Client: The target is Ribonuclease P protein component from Aeriscardovia sp.

Target sequence: MNPTLGRVRKHSEFLEVCRGPRTASPHLVFHYSLSSGTGVDFGFSVPKAVGCAVERNKVKRRLRACCRDLAGSLPEGARVVLRARPSAAAAGFWDLHSEVEGAFLKIASEA

Starting binder: NEIIRGIEEAIRLLRGAREVDDRAYDEIIRAFRRLERVLRRQGEGNLLRRVQTMLEALQKVRKRPDTREGRRKKRRMFRIVANPLEKIRDRLLQ

In silico complex, binder last:
Amino acid sequence: MNPTLGRVRKHSEFLEVCRGPRTASPHLVFHYSLSSGTGVDFGFSVPKAVGCAVERNKVKRRLRACCRDLAGSLPEGARVVLRARPSAAAAGFWDLHSEVEGAFLKIASEA
Amino acid sequence: NEIIRGIEEAIRLLRGAREVDDRAYDEIIRAFRRLERVLRRQGEGNLLRRVQTMLEALQKVRKRPDTREGRRKKRRMFRIVANPLEKIRDRLLQ
Repeated sequence: MNPTLGRVRKHSEFLEVCRGPRTASPHLVFHYSLSSGTGVDFGFSVPKAVGCAVERNKVKRRLRACCRDLAGSLPEGARVVLRARPSAAAAGFWDLHSEVEGAFLKIASEA
Repeated sequence: NEIIRGIEEAIRLLRGAREVDDRAYDEIIRAFRRLERVLRRQGEGNLLRRVQTMLEALQKVRKRPDTREGRRKKRRMFRIVANPLEKIRDRLLQ
């Protein structure tokens, strides 16, 4: 069963997940929350240090695509906020994809 | 192809396990160790790192207690690891 790609909709949910456990990779930081709900929800933080609006939107779209591809690696009820480091703008897509893959495996191993 | 055969053996063990117990985990860990050696020898650094991350996840979940929930999580990890391995195999076969 593949979870539907959900969004962390409420600002308060976003902040709550960001206060929880984290893991990091060369270009990304992941905050996560593991609950007993259903589905998998994602939030994205691409700060101004990453680049201009066009660059930030490109990074956000790439991360969303990675999450769509890799969501099956997360347990039901997972909420993950992905924060881009400034270096993410220059990273290759497959570098970002590999980092997301590794982080999701780590998160899943803790659930 | 030695890499493809190693990946296919890992997939077979992950998908075919009837009981996901310590013996099943020992078998898959040994298969991943063999795959590591092949990947290192052939200079496949990116794939090696991905396989090592999968192995670390398997080893961590293996430590879960032998409860109904722990066994469920151990079975789930087999499925989670098998999916990316199947994608890798499919790309290598193209």

Consultant: Every structure and binding outcome here is a computed prediction, not a measurement.

Client: What does M77Q, in the binder's helix 4, do?

Consultant: It is predicted to bind more weakly, so the starting design remains the current lead. M77 rests against target A108 and S109, whereas glutamine keeps only S109, and binder T53 loses target L105. A polar amide probably suits this spot less than methionine's greasy chain.

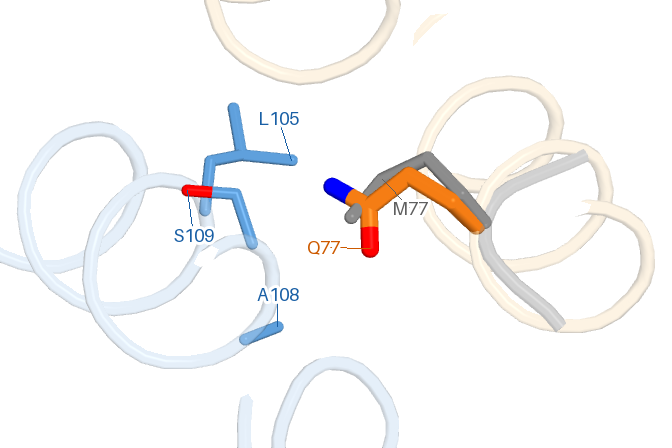
M77Q near target L105, A108 and S109, with the old side chain gray, the new one orange and target residues blue. The close-ups each come from a single predicted structure, whose polar contacts are dashed; the text counts only contacts that most of the models share.

Client: And K60R, in helix 3?

Consultant: This swap is predicted to be advantageous and enters the current lead. Lysine touches target S109 and forms a salt bridge with E110. Arginine gives up that bridge, but lies against K106 and S109 and hydrogen-bonds to S109. Its broad guanidinium group may make a fit worth more than the charge pair.

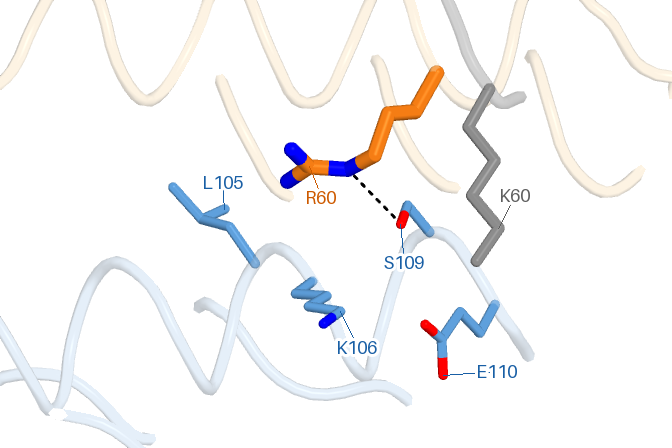
K60R beside target L105, K106, S109 and E110.

Client: How does R50Y, also in helix 3, fare?

Consultant: It ranks far worse and is dropped. R50 forms a salt bridge with target E101, which uncharged tyrosine cannot replace. The mutant has no reliable predicted placement, so blaming the lost bridge is only an inference.

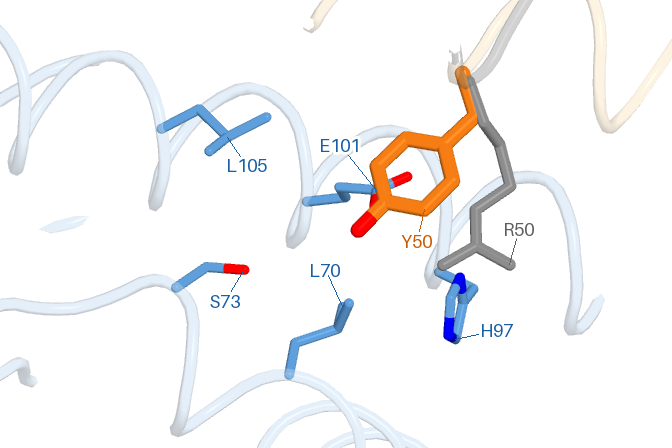
R50Y laid onto the earlier design's pose, with target L70, S73, H97, E101 and L105.

Client: What about A57V, in the same helix?

Consultant: It is predicted to stabilize the complex and is carried forward. Alanine reaches only target L105, while valine also meets K106 and S109, apparently filling spare room against the target helix. Elsewhere, binder P84 gains contact with target E101, and binder R91 with target W94.

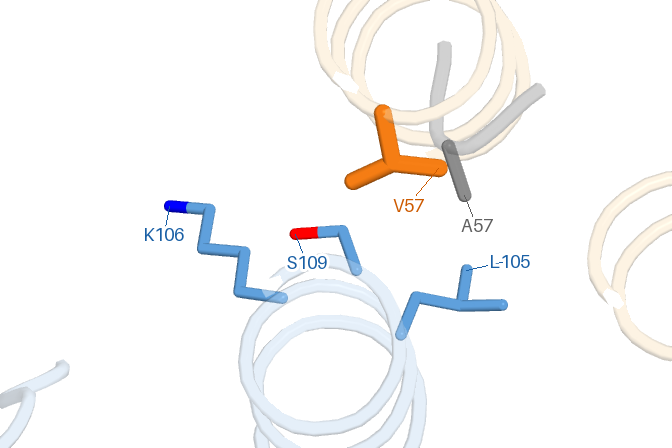
A57V with target L105, K106 and S109.

Client: What comes of I80T, in helix 4?

Consultant: It is predicted to be tolerated, with no real change, so the current lead keeps isoleucine. I80 touches target S73 and A108, and the smaller, more polar threonine retains only S73. Isoleucine's contact with A108 seems to contribute little.

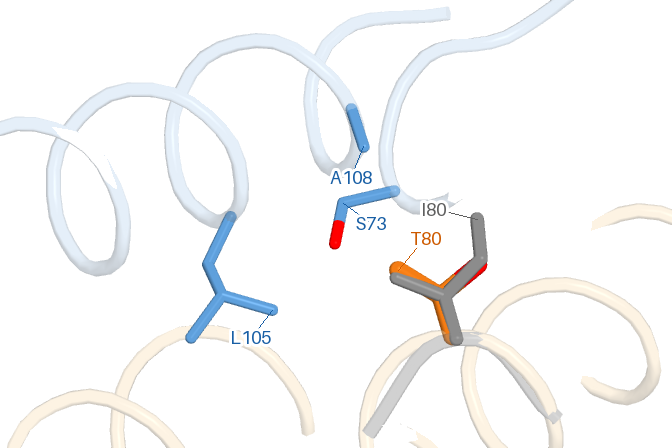
I80T near target S73, L105 and A108.

Client: Back at position 77, what does M77T do?

Consultant: It is expected to hurt badly and is discarded. Threonine loses methionine's contact with target A108 and only grazes S109. Binder R76 gains a hydrogen bond to the A108 backbone, but binder V57 and V61 leave S109, and binder R64 loses its bond to the target's E110 backbone. A short, branched residue probably cannot span the gap.

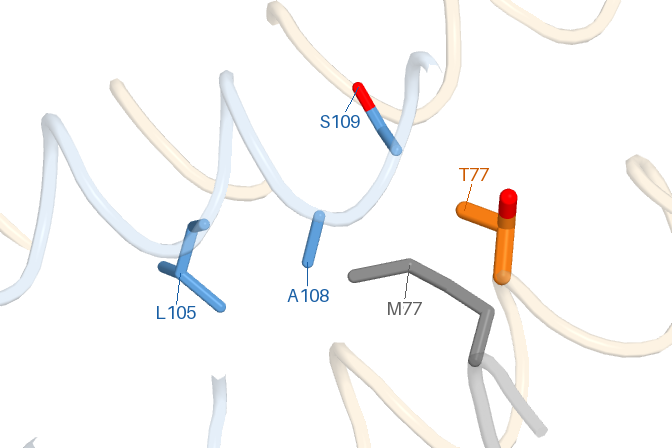
M77T alongside target L105, A108 and S109.

Client: And R91E, late in helix 4?

Consultant: That mutant ranks worse, so arginine stays. R91 pairs with target D69 and leans against W94, while glutamate holds no lasting contact, plausibly because acidic D69 repels it. Binder I80 also loses target A108, and binder K87 its hydrogen bond to the D69 backbone.

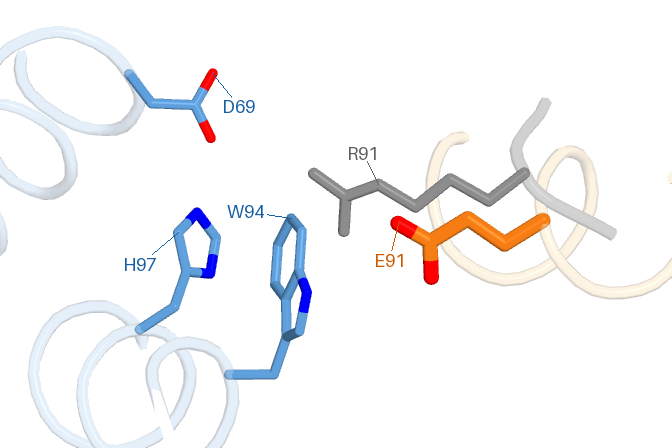
R91E with target D69, W94 and H97.

Client: How about M77K?

Consultant: It is predicted to be severely damaging and is not kept. Methionine sits against target A108 and S109, but with lysine the complex cannot be modelled with confidence. Lysine is similarly long and flexible, so together with glutamine and threonine it suggests that this site needs nonpolar character as well as reach.

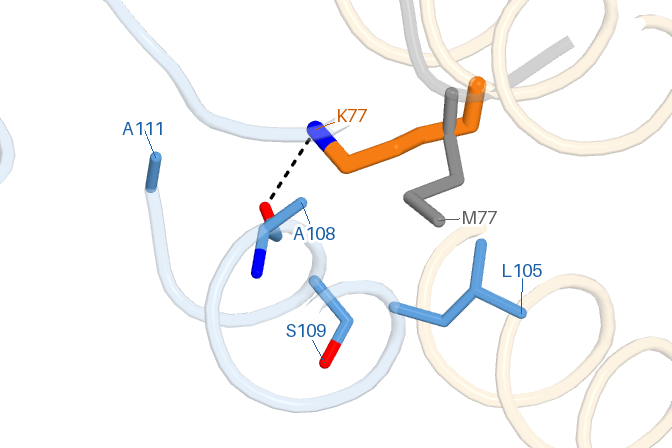
M77K near target L105, A108, S109 and A111.

Client: What happens with V57Q?

Consultant: It ranks much worse, and valine stays. V57 nestles among target L105, K106 and S109, whereas the glutamine mutant gives no trustworthy arrangement to inspect. A longer, polar side chain presumably fits poorly where the helices come so close.

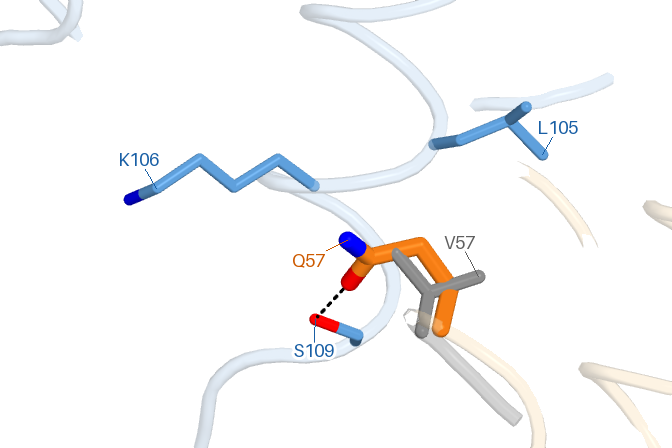
V57Q beside target L105, K106 and S109.

Client: And V81I, in helix 4?

Consultant: It is predicted to bind more weakly and is set aside. Both residues merely brush target L105, so the extra carbon adds no contact. Binder I80 loses target A108, and binder K87 its bond to the target's D69 backbone. The helix may shift, but the local contacts do not explain the result.

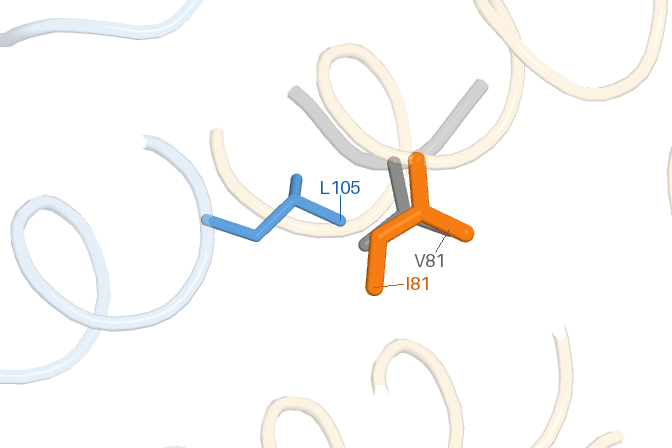
V81I next to target L105.

Client: What does R50P do?

Consultant: It is predicted to destabilize the complex greatly, so it is dropped. In the current lead, R50 touches target S98 and bridges to E101. Proline has neither the reach nor the charge, and may distort helix 3, though the mutant's placement is too uncertain to tell.

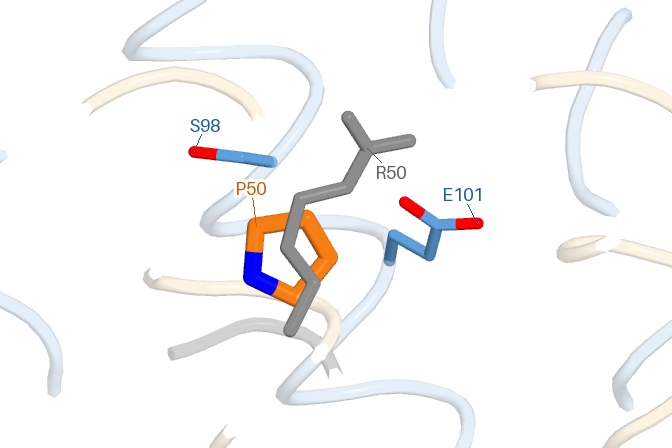
R50P with target S98 and E101.

Client: How does T53F, in helix 3, compare?

Consultant: It ranks about the same, so threonine remains. T53 touches target G102, and phenylalanine adds L105 and K106. Binder N83 gains target G72 and S73, but binder V57 loses K106, and binder R64 and K87 lose hydrogen bonds to the target backbone at E110 and D69, although K87 still touches D69. The gains and losses seem to cancel.

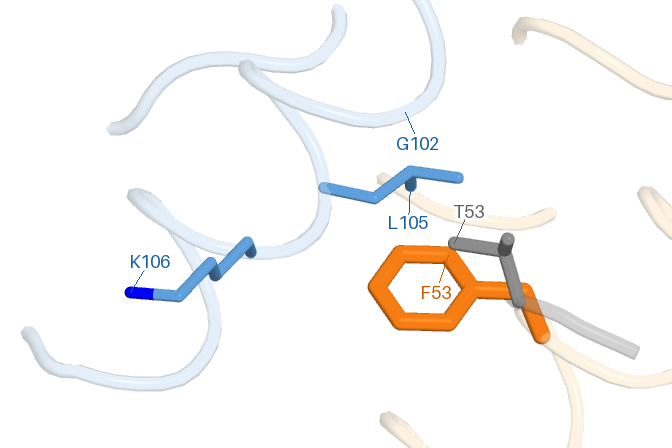
T53F near target G102, L105 and K106.

Client: And R50K?

Consultant: This swap is expected to hurt greatly and is not carried forward. Like arginine, lysine touches target S98 and bridges to E101, and it even adds a hydrogen bond to S98. Binder I80 and P84 lose target A108 and E101, respectively, but the contacts hardly explain so large a drop. Charge alone seems insufficient; arginine's length and shape may matter.

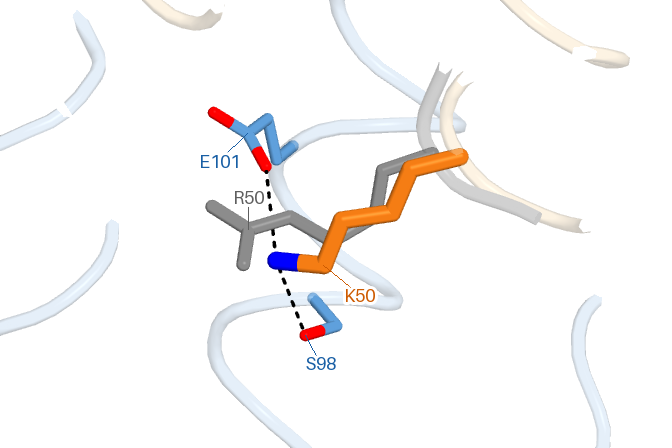
R50K beside target S98 and E101.

Client: What about I80F?

Consultant: It is predicted to bind more tightly and joins the current lead. Isoleucine touches target S73 and A108. Phenylalanine keeps both, spreads across loop residues G72, L74 and P75, and has a backbone hydrogen bond with S73. Binder M77 gains target L105, and binder N83 bonds to the G72 backbone, while binder T53 loses G102 and binder K87 trades its D69 backbone bond for simple contact. The ring probably covers loop surface that isoleucine and threonine cannot reach.

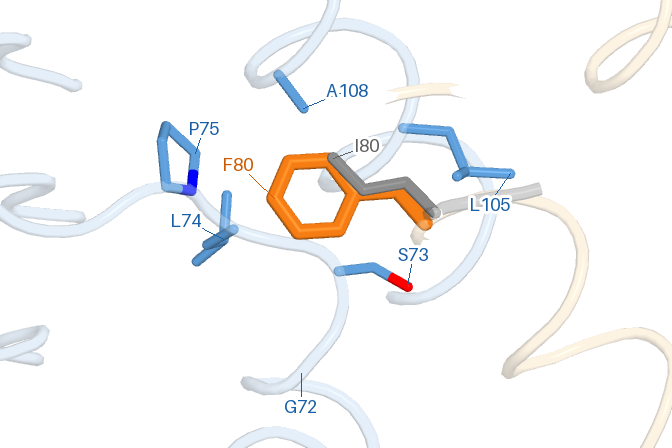
I80F with target G72, S73, L74, P75, L105 and A108.

Client: What does N83Y, in helix 4, change?

Consultant: It is predicted to be tolerated but brings no gain, so asparagine stays. N83 hydrogen-bonds to the backbone of target G72. Tyrosine bonds to the D69 backbone instead and lies against L70 and G72, while binder P84 picks up target L105. The new arrangement seems to be an even exchange.

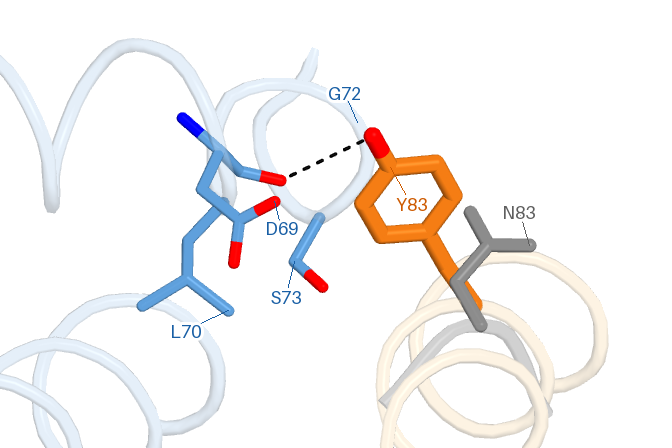
N83Y near target D69, L70, G72 and S73.

Client: And V57I?

Consultant: It ranks worse, leaving valine in place. Isoleucine keeps target L105 and K106 but loses S109. Binder M54 gains L105, while binder T53 loses K106. Taken with alanine and glutamine, this suggests a snug nonpolar site where even an extra carbon disturbs the fit.

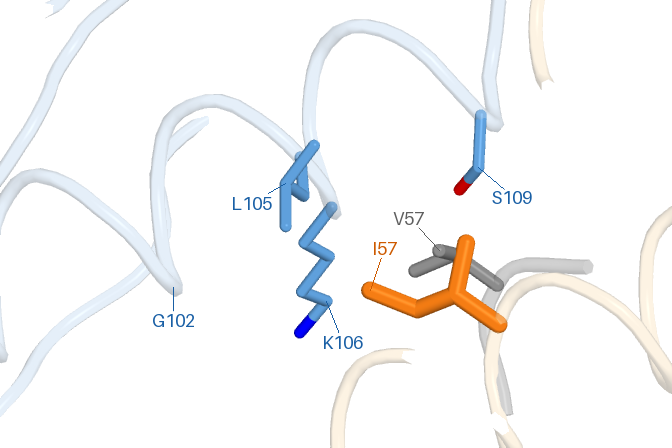
V57I with target G102, L105, K106 and S109.

Client: Which design is best overall?

Consultant: The one combining K60R, A57V and I80F. It ranks far better than the start, and its interface is predicted with confidence.

Final binder: NEIIRGIEEAIRLLRGAREVDDRAYDEIIRAFRRLERVLRRQGEGNLLRRVQTMLEVLQRVRKRPDTREGRRKKRRMFRFVANPLEKIRDRLLQ

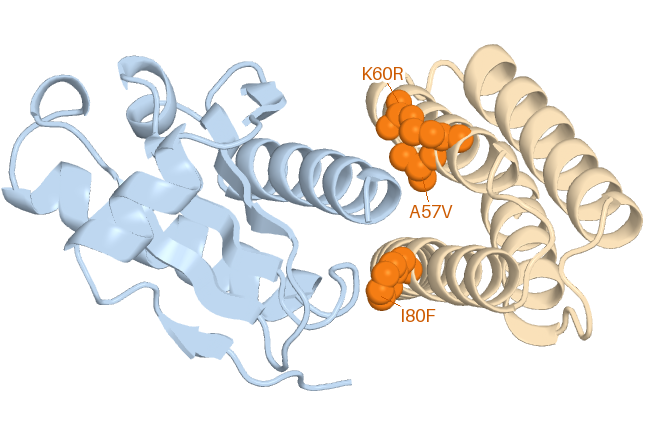
The whole final complex, with the target pale blue, the binder pale orange and side chains that differ from the start as orange spheres.

Client: What does this target want from a binder?

Consultant: The predictions favor nonpolar side chains of the right size around target L105, A108 and S109: compact valine at binder position 57 and long methionine at 77. They also favor phenylalanine at 80, covering the target loop from G72 to P75.

Around that core, they favor arginines on the binder: R50 facing target E101, R60 hydrogen-bonding to S109, and R91 against W94, near acidic D69. Binder K87 pairs with D69, V61 touches S109, and R64 and K73 hold the backbone at the target's C-terminal end, though no swap tests those positions.

The predictions argue against replacing R50, even with lysine, against polar or charged residues at 77, against glutamine or isoleucine at 57, and against isoleucine at 81 or glutamate at 91. Aromatic rings at 53 and 83 are tolerated, but their added contacts bring no predicted gain in binding.